# Side-chain swaps in a nanobody directed at a Spiroplasma PTS subunit IIA

The site examined on the Spiroplasma PTS sugar transporter subunit IIA posed a mixed chemical problem. Its helices and loops placed nonpolar side chains among histidines and charges of both signs, so a binder had to cover a greasy surface without burying polar groups unpaired. A nanobody (VHH) was varied against this site, with each design built from the best so far, the incumbent, and compared with it. Every structure and every effect on binding came from computational prediction, and none was measured.

Target sequence: MEKNQILKPEQIFLDIDESSQKETFIKIASVAKELNFINKEKKLIKAFYKREKESSTGFGDGFAIPHARNNDIKKPGIFFLRLKDGVEWDALDGNPVKIVIALIVPLDKASDTHLELLSKVAQRIIKPEVQKVLSTSKDKEKILKELMG

Starting nanobody: DVQLVESGGGLVQPGGSLRLSCAYSGSIIFLLKMDWYRQAPGKERELVAGIYRSSDSSADSTNYADSVKGRFTISRDSAKNTVYLQMNSLKPEDTAVYYCNAYLITGYDLNRYWGQGTQVTVSS

The two are predicted to dock like this:
Amino acid sequence: MEKNQILKPEQIFLDIDESSQKETFIKIASVAKELNFINKEKKLIKAFYKREKESSTGFGDGFAIPHARNNDIKKPGIFFLRLKDGVEWDALDGNPVKIVIALIVPLDKASDTHLELLSKVAQRIIKPEVQKVLSTSKDKEKILKELMG
Amino acid sequence: DVQLVESGGGLVQPGGSLRLSCAYSGSIIFLLKMDWYRQAPGKERELVAGIYRSSDSSADSTNYADSVKGRFTISRDSAKNTVYLQMNSLKPEDTAVYYCNAYLITGYDLNRYWGQGTQVTVSS
């Protein structure tokens, strides 16, 4: 799986003003459509909500990994959003979320690609040294390298 | 489904020791990290210690809250599907319900699971 096709600097947004889970999903869907990952923004937003209904993707320490699979997703993608202010996400530790890492995967690449990508991202973000870079760096290339690296 | 079961809590005098165990079971695709948290009455749940294995290392990586460094040791025995918290030099402020917590992949999802907790009481 080519790393430079999954996450590019254009998919990294630092210290943005989105102030709710809904606004965050809308932002992700808008960018995904602009960059030709999807055709239908509403379908992606609904998929994120469907996953959140099963259990919160807010794992704690200010991080969330919303993820979605559907027929409208053309190619795998990761979207990194660092929010200026913490946002309510029903996180398991009760804390607001400031860093959102969204994963989207085409349905026909379902189990293998999805699990591989989810495992890779998760293994990075549980490391305290990686969390520090993702939380504080203003360099998108550094964030890309730490997350994908 | 996934289950985490804590054991080993109890009443102990200041300066004493306890060993907590967290046994995990279920349909686990990938186990990322195991943590111990604690919650004292009227306080928020706080991280005590965590353990994970990096793909780049043959050894487990660990982290600790400042308040327990040098006194507590987290370890795991993958053959027994168990994570331990060895607690030495216990103080009254260590009194809390201790919860184990796991980050793991089941099916197509990354999820976080909690045990029911075990009470640790440090009192003379």
């Amino acid at each position: 799986m080519e790393k430079n096709q999954i996450l590019k600097p254009e998919q990294i947004f630092l210290d943005i003003d989105e102030s709710s889970q809904k606004e965050t999903f809308i932002k992700i869907a808008s960018v995904a459509k602009e960059l030709n990952f999807i055709n239908k923004e509403k379908k992606l937003i609904k998929a994120f909500y469907k996953r959140e209904k099963e259990s919160s993707t807010g794992f704690g320490d200010g991080f969330a990994i919303p993820h979605a699979r559907n027929n409208d997703i053309k190619k795998p993608g990761i979207f990194f959003l660092r929010l200026k202010d913490g946002v309510e996400w029903d996180a398991l530790d009760g804390n607001p979320v400031k860093i959102v890492i969204a994963l989207i995967v085409p349905l026909d690449k379902a189990s293998d690609t999805h699990l591989e990508l989810l495992s890779k991202v998760a293994q990075r973000i549980i490391k305290p040294e990686v969390q520090k870079v993702l939380s504080t760096s203003k360099d998108k290339e550094k964030i890309l390298k730490e997350l994908m690296g | 489904d996934v289950q985490l079961v804590e054991s080993g809590g109890g009443l102990v005098q200041p300066g004493g020791s306890l060993r907590l165990s967290c046994a995990y079971s279920g349909s686990i695709i990938f186990l990322l990290k195991m943590d111990w948290y604690r919650q004292a009455p009227g306080k928020e749940r706080e991280l005590v210690a965590g353990i994970y294995r990096s793909s780049d290392s043959s050894a487990d990586s660990t982290n600790y809250a400042d308040s327990v460094k040098g006194r507590f040791t987290i370890s795991r025995d993958s053959a027994k599907n168990t994570v331990y918290l060895q607690m030495n030099s216990l103080k009254p402020e260590d009194t809390a319900v201790y919860y184990c917590n796991a980050y793991l992949i089941t099916g197509y999802d990354l999820n976080r699971y909690w045990g029911q907790g075990t009470q640790v009481t440090v009192s003379s």

Residues were numbered sequentially along each chain, without an antibody numbering scheme, and all swaps were in the nanobody.

In the starting model, binder CDR1 lay against target Ala122, Gln123 and Ile126, and CDR2 against target Ile126, Lys127 and Pro128. CDR3 covered target Phe59 and Leu118 and made polar contacts with target Arg51, Ser55, His67 and His114.

## Design 1: p.Leu32Trp and p.Ser55Leu

The swaps p.Leu32Trp in CDR1 and p.Ser55Leu in CDR2 gave a poorer predicted binder. Binder Leu32 had rested on target Ala122 and Gln123, and binder Ser55 had grazed Gln123. The variant could not be placed reliably, so its contacts were unknown. Enlarging both side chains may have crowded the same stretch of helix. The starting design remained the incumbent.

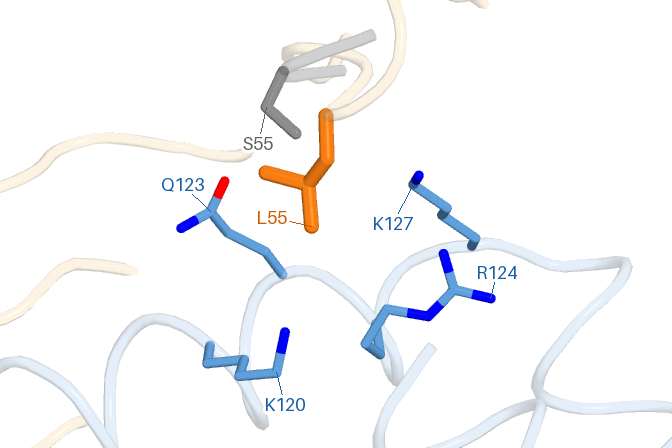
The p.Ser55Leu swap, overlaid on the earlier design's pose near target Lys120, Gln123, Arg124 and Lys127, with the old side chain gray, the new one orange and target residues blue. In every panel, a dashed line is a polar contact in that particular model; the text goes by what most predictions agree on, which may be fewer bonds.

## Design 2: p.Leu32Gly, p.Tyr52Phe and p.Tyr108Phe

With p.Leu32Gly, p.Tyr52Phe and p.Tyr108Phe, the nanobody underperformed in silico. Binder Tyr52 in CDR2 had covered target Ile126, Lys127 and Pro128, while Tyr108 in CDR3 had lain against target Arg69, Ser111 and His114. The swaps removed their hydroxyls along with the side chain at position 32. No dependable pose emerged to show which loss mattered, and the design was dropped.

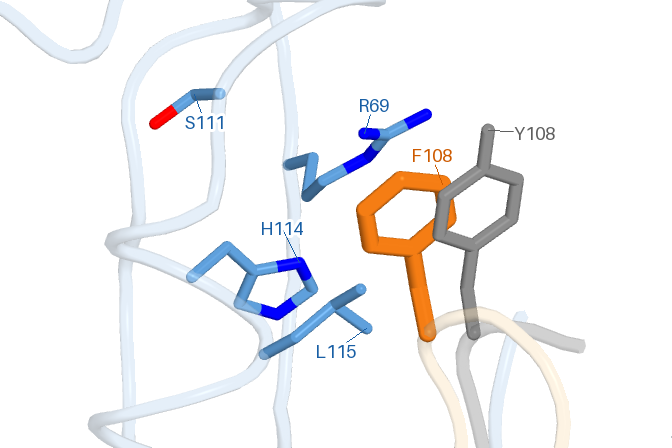
The p.Tyr108Phe swap beside target Arg69, Ser111, His114 and Leu115.

## Design 3: p.Phe30Asn and p.Tyr52Val

The modelled interaction got weaker after p.Phe30Asn in CDR1 and p.Tyr52Val in CDR2. Both swaps removed a contacting aromatic ring, Phe30 having leaned on target Gln123. The smaller side chains plausibly covered less of the target, although the pose was too uncertain to confirm this. Neither swap was kept.

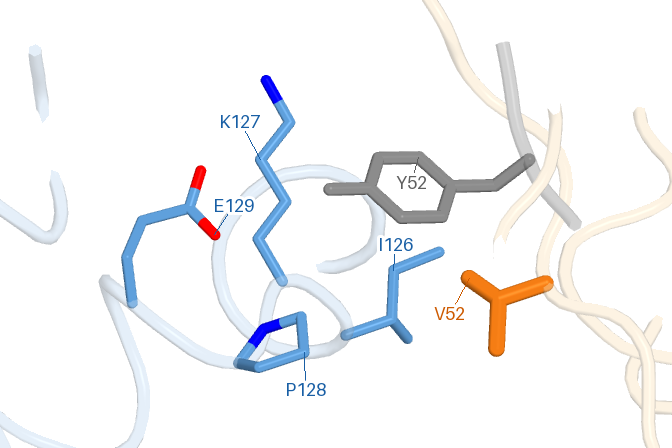
The p.Tyr52Val swap with target Ile126, Lys127, Pro128 and Glu129.

## Design 4: p.Tyr103Leu

The single CDR3 swap p.Tyr103Leu outperformed the incumbent in silico. Tyrosine had packed against target Phe59 and hydrogen-bonded to its backbone, whereas leucine kept only the packing. Elsewhere, binder Ser55 gained a hydrogen bond to target Gln123, binder Ser54 lost one to target Lys127, and binder Lys33 left target Ile126. The backbone bond from position 103 was apparently dispensable, and a compact aliphatic side chain may have fitted the phenyl ring better. This design became the incumbent.

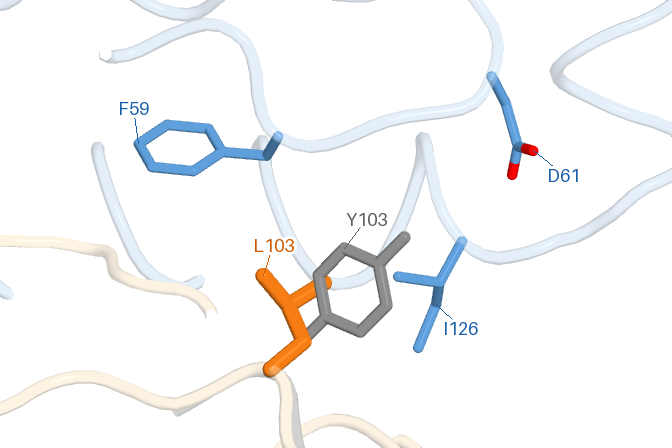
The p.Tyr103Leu swap near target Phe59, Asp61 and Ile126.

## Design 5: p.Phe30Ile, p.Ser54Asp and p.Asn111Lys

Combining p.Phe30Ile, p.Ser54Asp and p.Asn111Lys produced a better predicted binder. In CDR2, where Ser54 had only brushed the target, Asp54 formed a salt bridge with target Lys127, which also gained a hydrogen bond from binder Ser55 as that residue released Gln123. In CDR3, Lys111 exchanged the asparagine's hydrogen bonds to target Arg51 and Ser55 for a salt bridge with target Glu54. Binder Ile30 made only slight contact. Charge pairing was a likely source of the gain, but no swap was isolated. All three were carried forward.

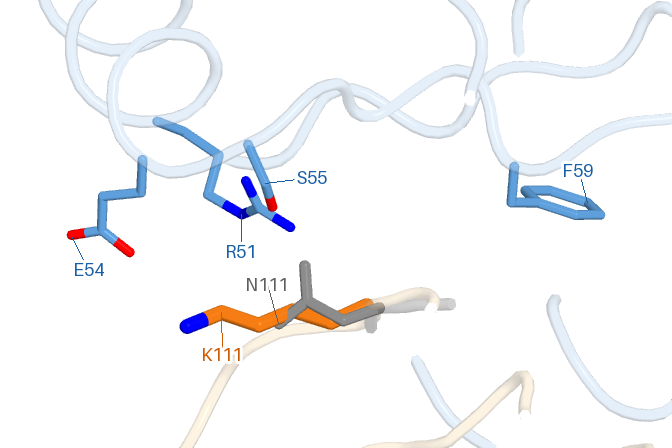
The p.Asn111Lys swap among target Arg51, Glu54, Ser55 and Phe59.

## Design 6: p.Tyr52Ser and p.Ser55Leu

The CDR2 pair p.Tyr52Ser and p.Ser55Leu made the modelled interaction much weaker. Ser52 scarcely reached target Ile126, where tyrosine had spanned Ile126, Lys127 and Pro128. Binder Leu55 settled on target Gln123 but gave up serine's hydrogen bond to Lys127. Loss of the broad ring was a plausible cause, though the leucine could have contributed. The incumbent stood.

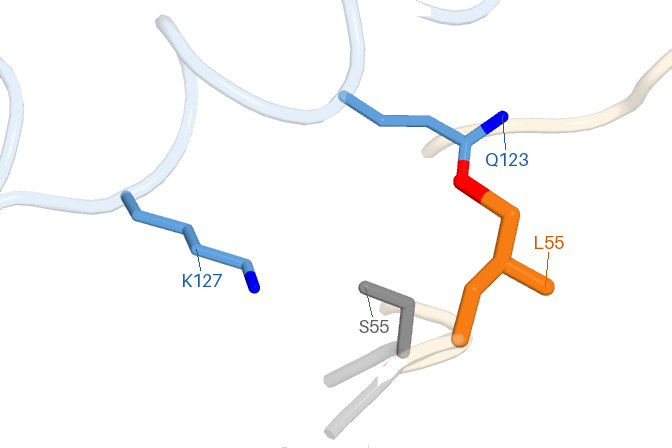
The p.Ser55Leu swap next to target Gln123 and Lys127.

## Design 7: p.Leu103Trp and p.Arg112Ser

A design carrying p.Leu103Trp and p.Arg112Ser in CDR3 underperformed in silico. Trp103 extended from target Phe59 to Gly58 and Leu92 and hydrogen-bonded to the Phe59 backbone. Ser112 retained contact with target Leu92 but lost arginine's packing and backbone bond at Phe59, and binder Leu110 came away from target Ala122. The indole may have displaced the loop, so that its extra contacts came at a cost to its neighbours. Both swaps were discarded.

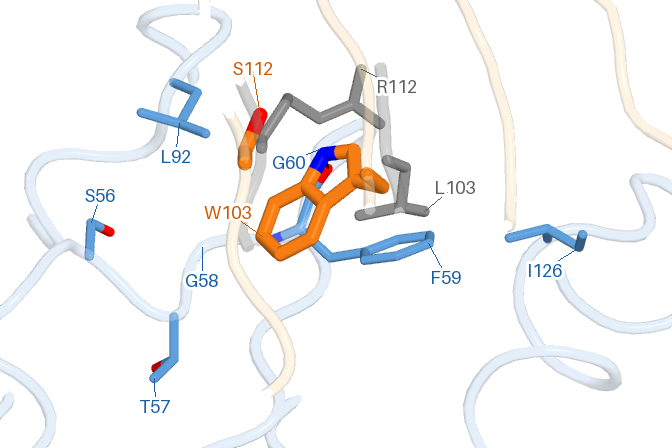
The p.Leu103Trp and p.Arg112Ser swaps with target Ser56 through Gly60, Leu92 and Ile126.

## Design 8: p.Leu32Phe and p.Arg112Ala

After p.Leu32Phe and p.Arg112Ala, the modelled interaction got stronger. Binder Phe32 kept leucine's contacts with target Ala122 and Gln123 and added Ser119, while binder Lys33 returned to target Ile126. Ala112 lost the hydrogen bond to the target Phe59 backbone but, unlike serine, still packed against both Phe59 and Leu92. A phenyl ring may have matched the helix face better than glycine, leucine or tryptophan, although its effect was not separated from the alanine's. This design took over as incumbent.

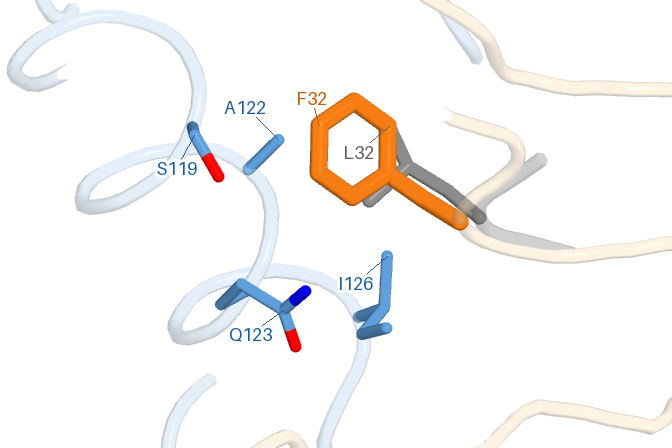
The p.Leu32Phe swap beside target Ser119, Ala122, Gln123 and Ile126.

## Design 9: p.Ile105Pro and p.Leu110Gln

Introducing p.Ile105Pro and p.Leu110Gln into CDR3 yielded a far poorer predicted binder. Binder Ile105 had lain on target Leu118 and Ser119. Leu110 had sat among target Phe59, Ile65 and Ala122, with its backbone hydrogen-bonded to target Arg51 and His67. The variant had no trustworthy pose. Proline could have distorted the loop, and glutamine would have brought an amide into nonpolar surroundings. The incumbent was retained.

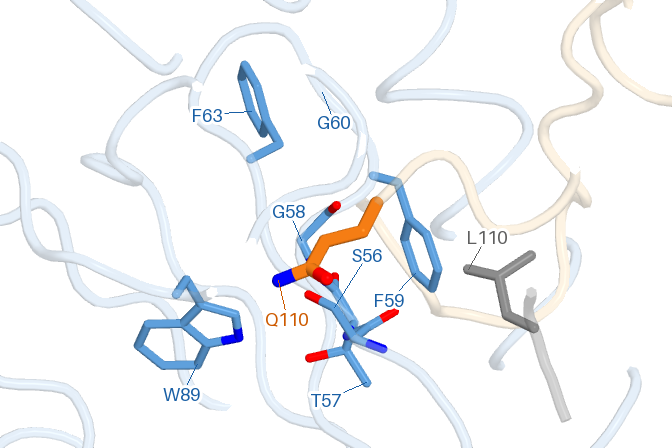
The p.Leu110Gln swap, overlaid on the earlier design's pose, with target Ser56 through Gly60, Phe63 and Trp89.

## Design 10: p.Leu110Ala

On its own, p.Leu110Ala underperformed in silico by a wide margin. Alanine touched target Phe59 and Leu118 and kept the backbone bond to Arg51, but lost Ile65, Ala122 and the bond to His67. Binder Ile105 shifted from target Ser119 toward Leu115, and the salt bridge from binder Lys111 to target Glu54 broke. These changes suggested that leucine both filled a hydrophobic pocket and positioned the surrounding loop. The swap was rejected.

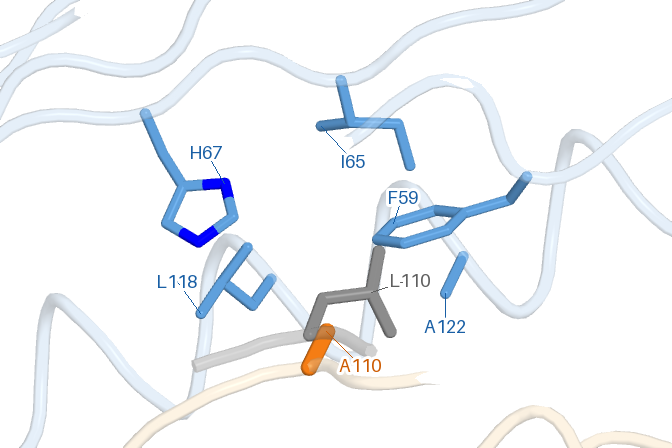
The p.Leu110Ala swap with target Phe59, Ile65, His67, Leu118 and Ala122.

## Design 11: p.Asp54Gln, p.Tyr108Trp and p.Leu110Tyr

Together, p.Asp54Gln, p.Tyr108Trp and p.Leu110Tyr left the modelled interaction much weaker. Neutral Gln54 touched target Lys127 without a salt bridge. Trp108 stayed on target Ser111 and Leu115 but lost Arg69 and His114, including the backbone hydrogen bond. Tyr110 reached target Phe59, Leu118 and Ala122, yet missed Ile65 and the His67 bond, and binder Lys33 left target Ile126. Added bulk did not appear to replace fit, though the loss could not be assigned to one swap. None was kept.

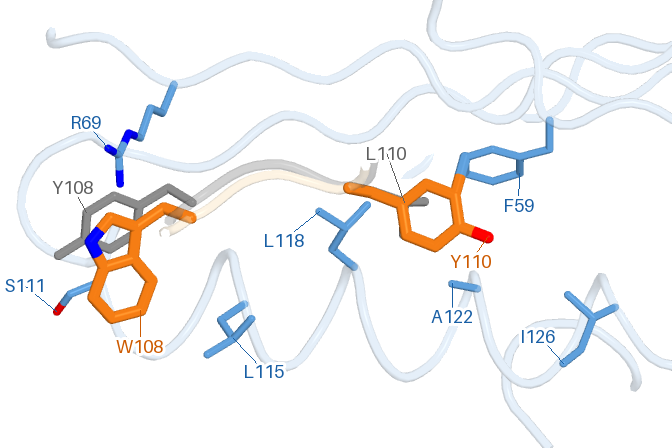
The p.Leu110Tyr and p.Tyr108Trp swaps with target Phe59, Arg69, Ser111, Leu115, Leu118, Ala122 and Ile126.

## Design 12: p.Leu31Val and p.Ser55Val

The design with p.Leu31Val and p.Ser55Val was a better predicted binder. Neither residue at CDR1 position 31 made steady contact with the target. Binder Val55 packed against target Gln123, which serine had only skimmed. Binder Asp56 gained a salt bridge with target Arg124, although Asp54 now lay near the like-charged target Glu129. The short branched side chain may have seated CDR2 more favorably, but an indirect effect of Val31 remained possible. Both swaps entered the incumbent.

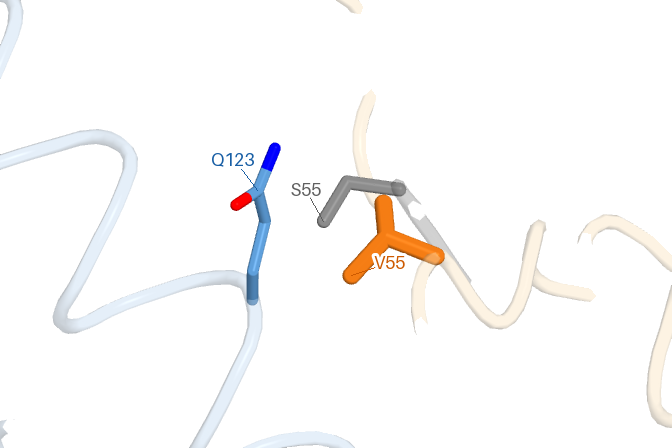
The p.Ser55Val swap beside target Gln123.

## Design 13: p.Gly107Tyr and p.Leu110Ile

The CDR3 swaps p.Gly107Tyr and p.Leu110Ile underperformed in silico. Tyr107, like glycine, hardly engaged target Leu115. Ile110 kept target Phe59, Leu118 and the Arg51 bond but lost Ile65, Ala122 and the His67 bond. Binder Asp109 and Ile105 gained contacts, while Tyr108 left target Arg69 and Ser111, and Lys33 left Ile126. Since isoleucine matches leucine in size, the pocket seemed sensitive to branching, although Tyr107 might also have altered the loop. The incumbent was unchanged.

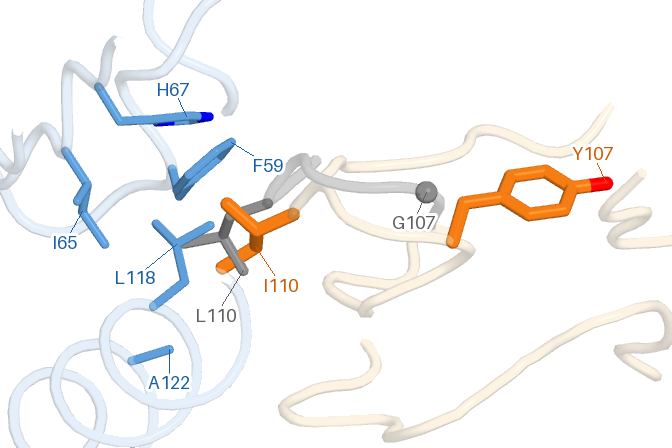
The p.Leu110Ile and p.Gly107Tyr swaps with target Phe59, Ile65, His67, Leu118 and Ala122.

## Design 14: p.Lys33Pro and p.Tyr52Phe

A far poorer predicted binder resulted from p.Lys33Pro and p.Tyr52Phe. Pro33 still touched target Ile126, as lysine had. Phe52 also kept Ile126 but lost Lys127 and Pro128. In CDR3, Leu110 lost target Ile65 and Ala112 lost target Phe59. The missing hydroxyl or a backbone constraint from proline could have shifted the binder, and the contacts did not distinguish between them. The design was set aside.

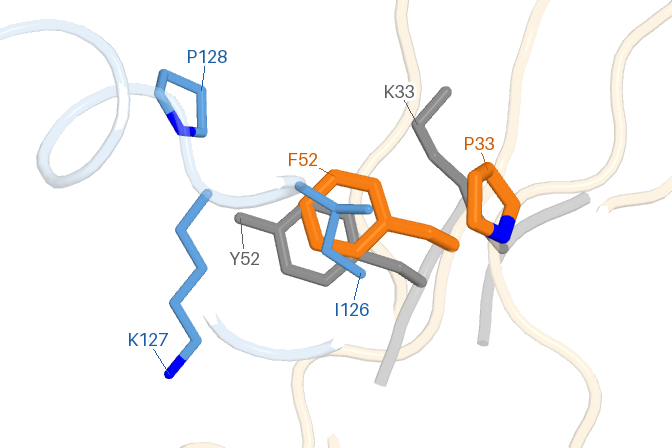
The p.Tyr52Phe and p.Lys33Pro swaps near target Ile126, Lys127 and Pro128.

## Design 15: p.Val55Leu, p.Tyr108Thr and p.Lys111Arg

The modelled interaction got weaker with p.Val55Leu, p.Tyr108Thr and p.Lys111Arg. Binder Leu55 met target Gln123, as valine had. Thr108 abandoned target Arg69, Ser111 and His114 and merely brushed Leu115. Arg111 kept the salt bridge with target Glu54 and hydrogen-bonded to target Ser55, but approached the positive target Arg51. Binder Leu110 lost target Ile65 and its His67 bond, while Asp109 gained a bond to His67. Lost ring packing and charge repulsion were both plausible causes, and the incumbent stayed.

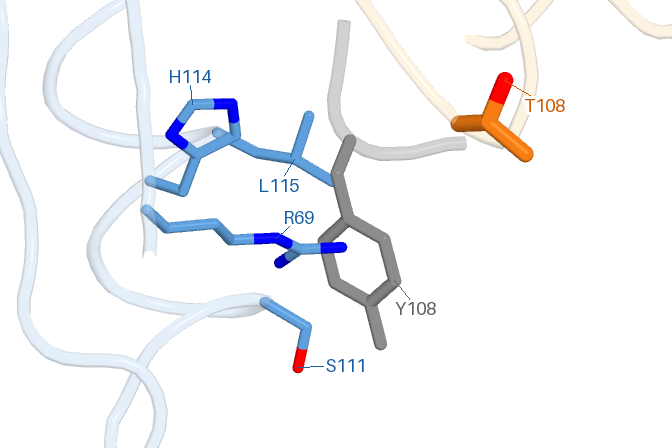
The p.Tyr108Thr swap with target Arg69, Ser111, His114 and Leu115.

## The best design

Design 12 was the best overall and was a far better predicted binder than the start, with a confidently modelled interface. It carried p.Phe30Ile, p.Leu31Val, p.Leu32Phe, p.Ser54Asp, p.Ser55Val, p.Tyr103Leu, p.Asn111Lys and p.Arg112Ala.

Final nanobody: DVQLVESGGGLVQPGGSLRLSCAYSGSIIIVFKMDWYRQAPGKERELVAGIYRDVDSSADSTNYADSVKGRFTISRDSAKNTVYLQMNSLKPEDTAVYYCNALLITGYDLKAYWGQGTQVTVSS

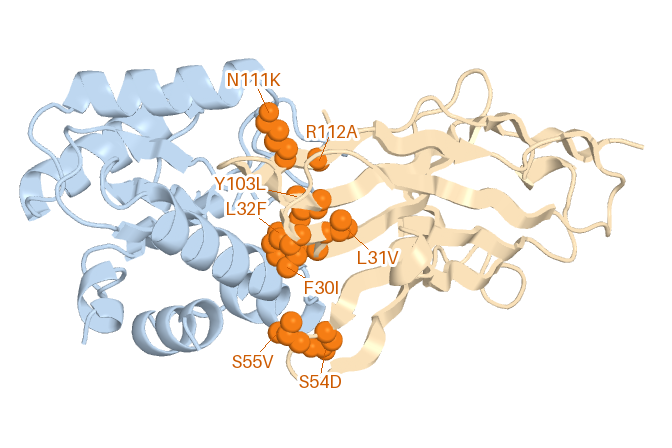
The whole final complex, with the target pale blue, the binder pale orange and side chains that differ from the start as orange spheres.

## What the predictions favored at this site

The predictions favored a closely fitted nonpolar center. Binder Leu110 lay among target Phe59, Ile65, Leu118 and Ala122, and every design with a smaller, larger, polar or differently branched residue there fared worse. Leucine at 103 was preferred to tyrosine against target Phe59. Only these two positions were tested by single swaps, so the other preferences were less certain.

Around this center, the favored binder had Phe32 and Ile105 on the target helix, a short Val55 on target Gln123, and a small Ala112 beside target Phe59. Tyr52 covered target Ile126 to Pro128, and Tyr108 lay against target Arg69 and His114. No design that replaced either tyrosine improved.

At the rim, the predictions favored complementary charges: binder Asp54 and Asp56 toward target Lys127 and Arg124, binder Asp109 toward target Arg51, and binder Lys111 toward target Glu54. Prolines at 33 or 105, tryptophans at 32, 103 or 108, and leucine at 55 appeared only in poorer predicted binders and were choices to avoid provisionally.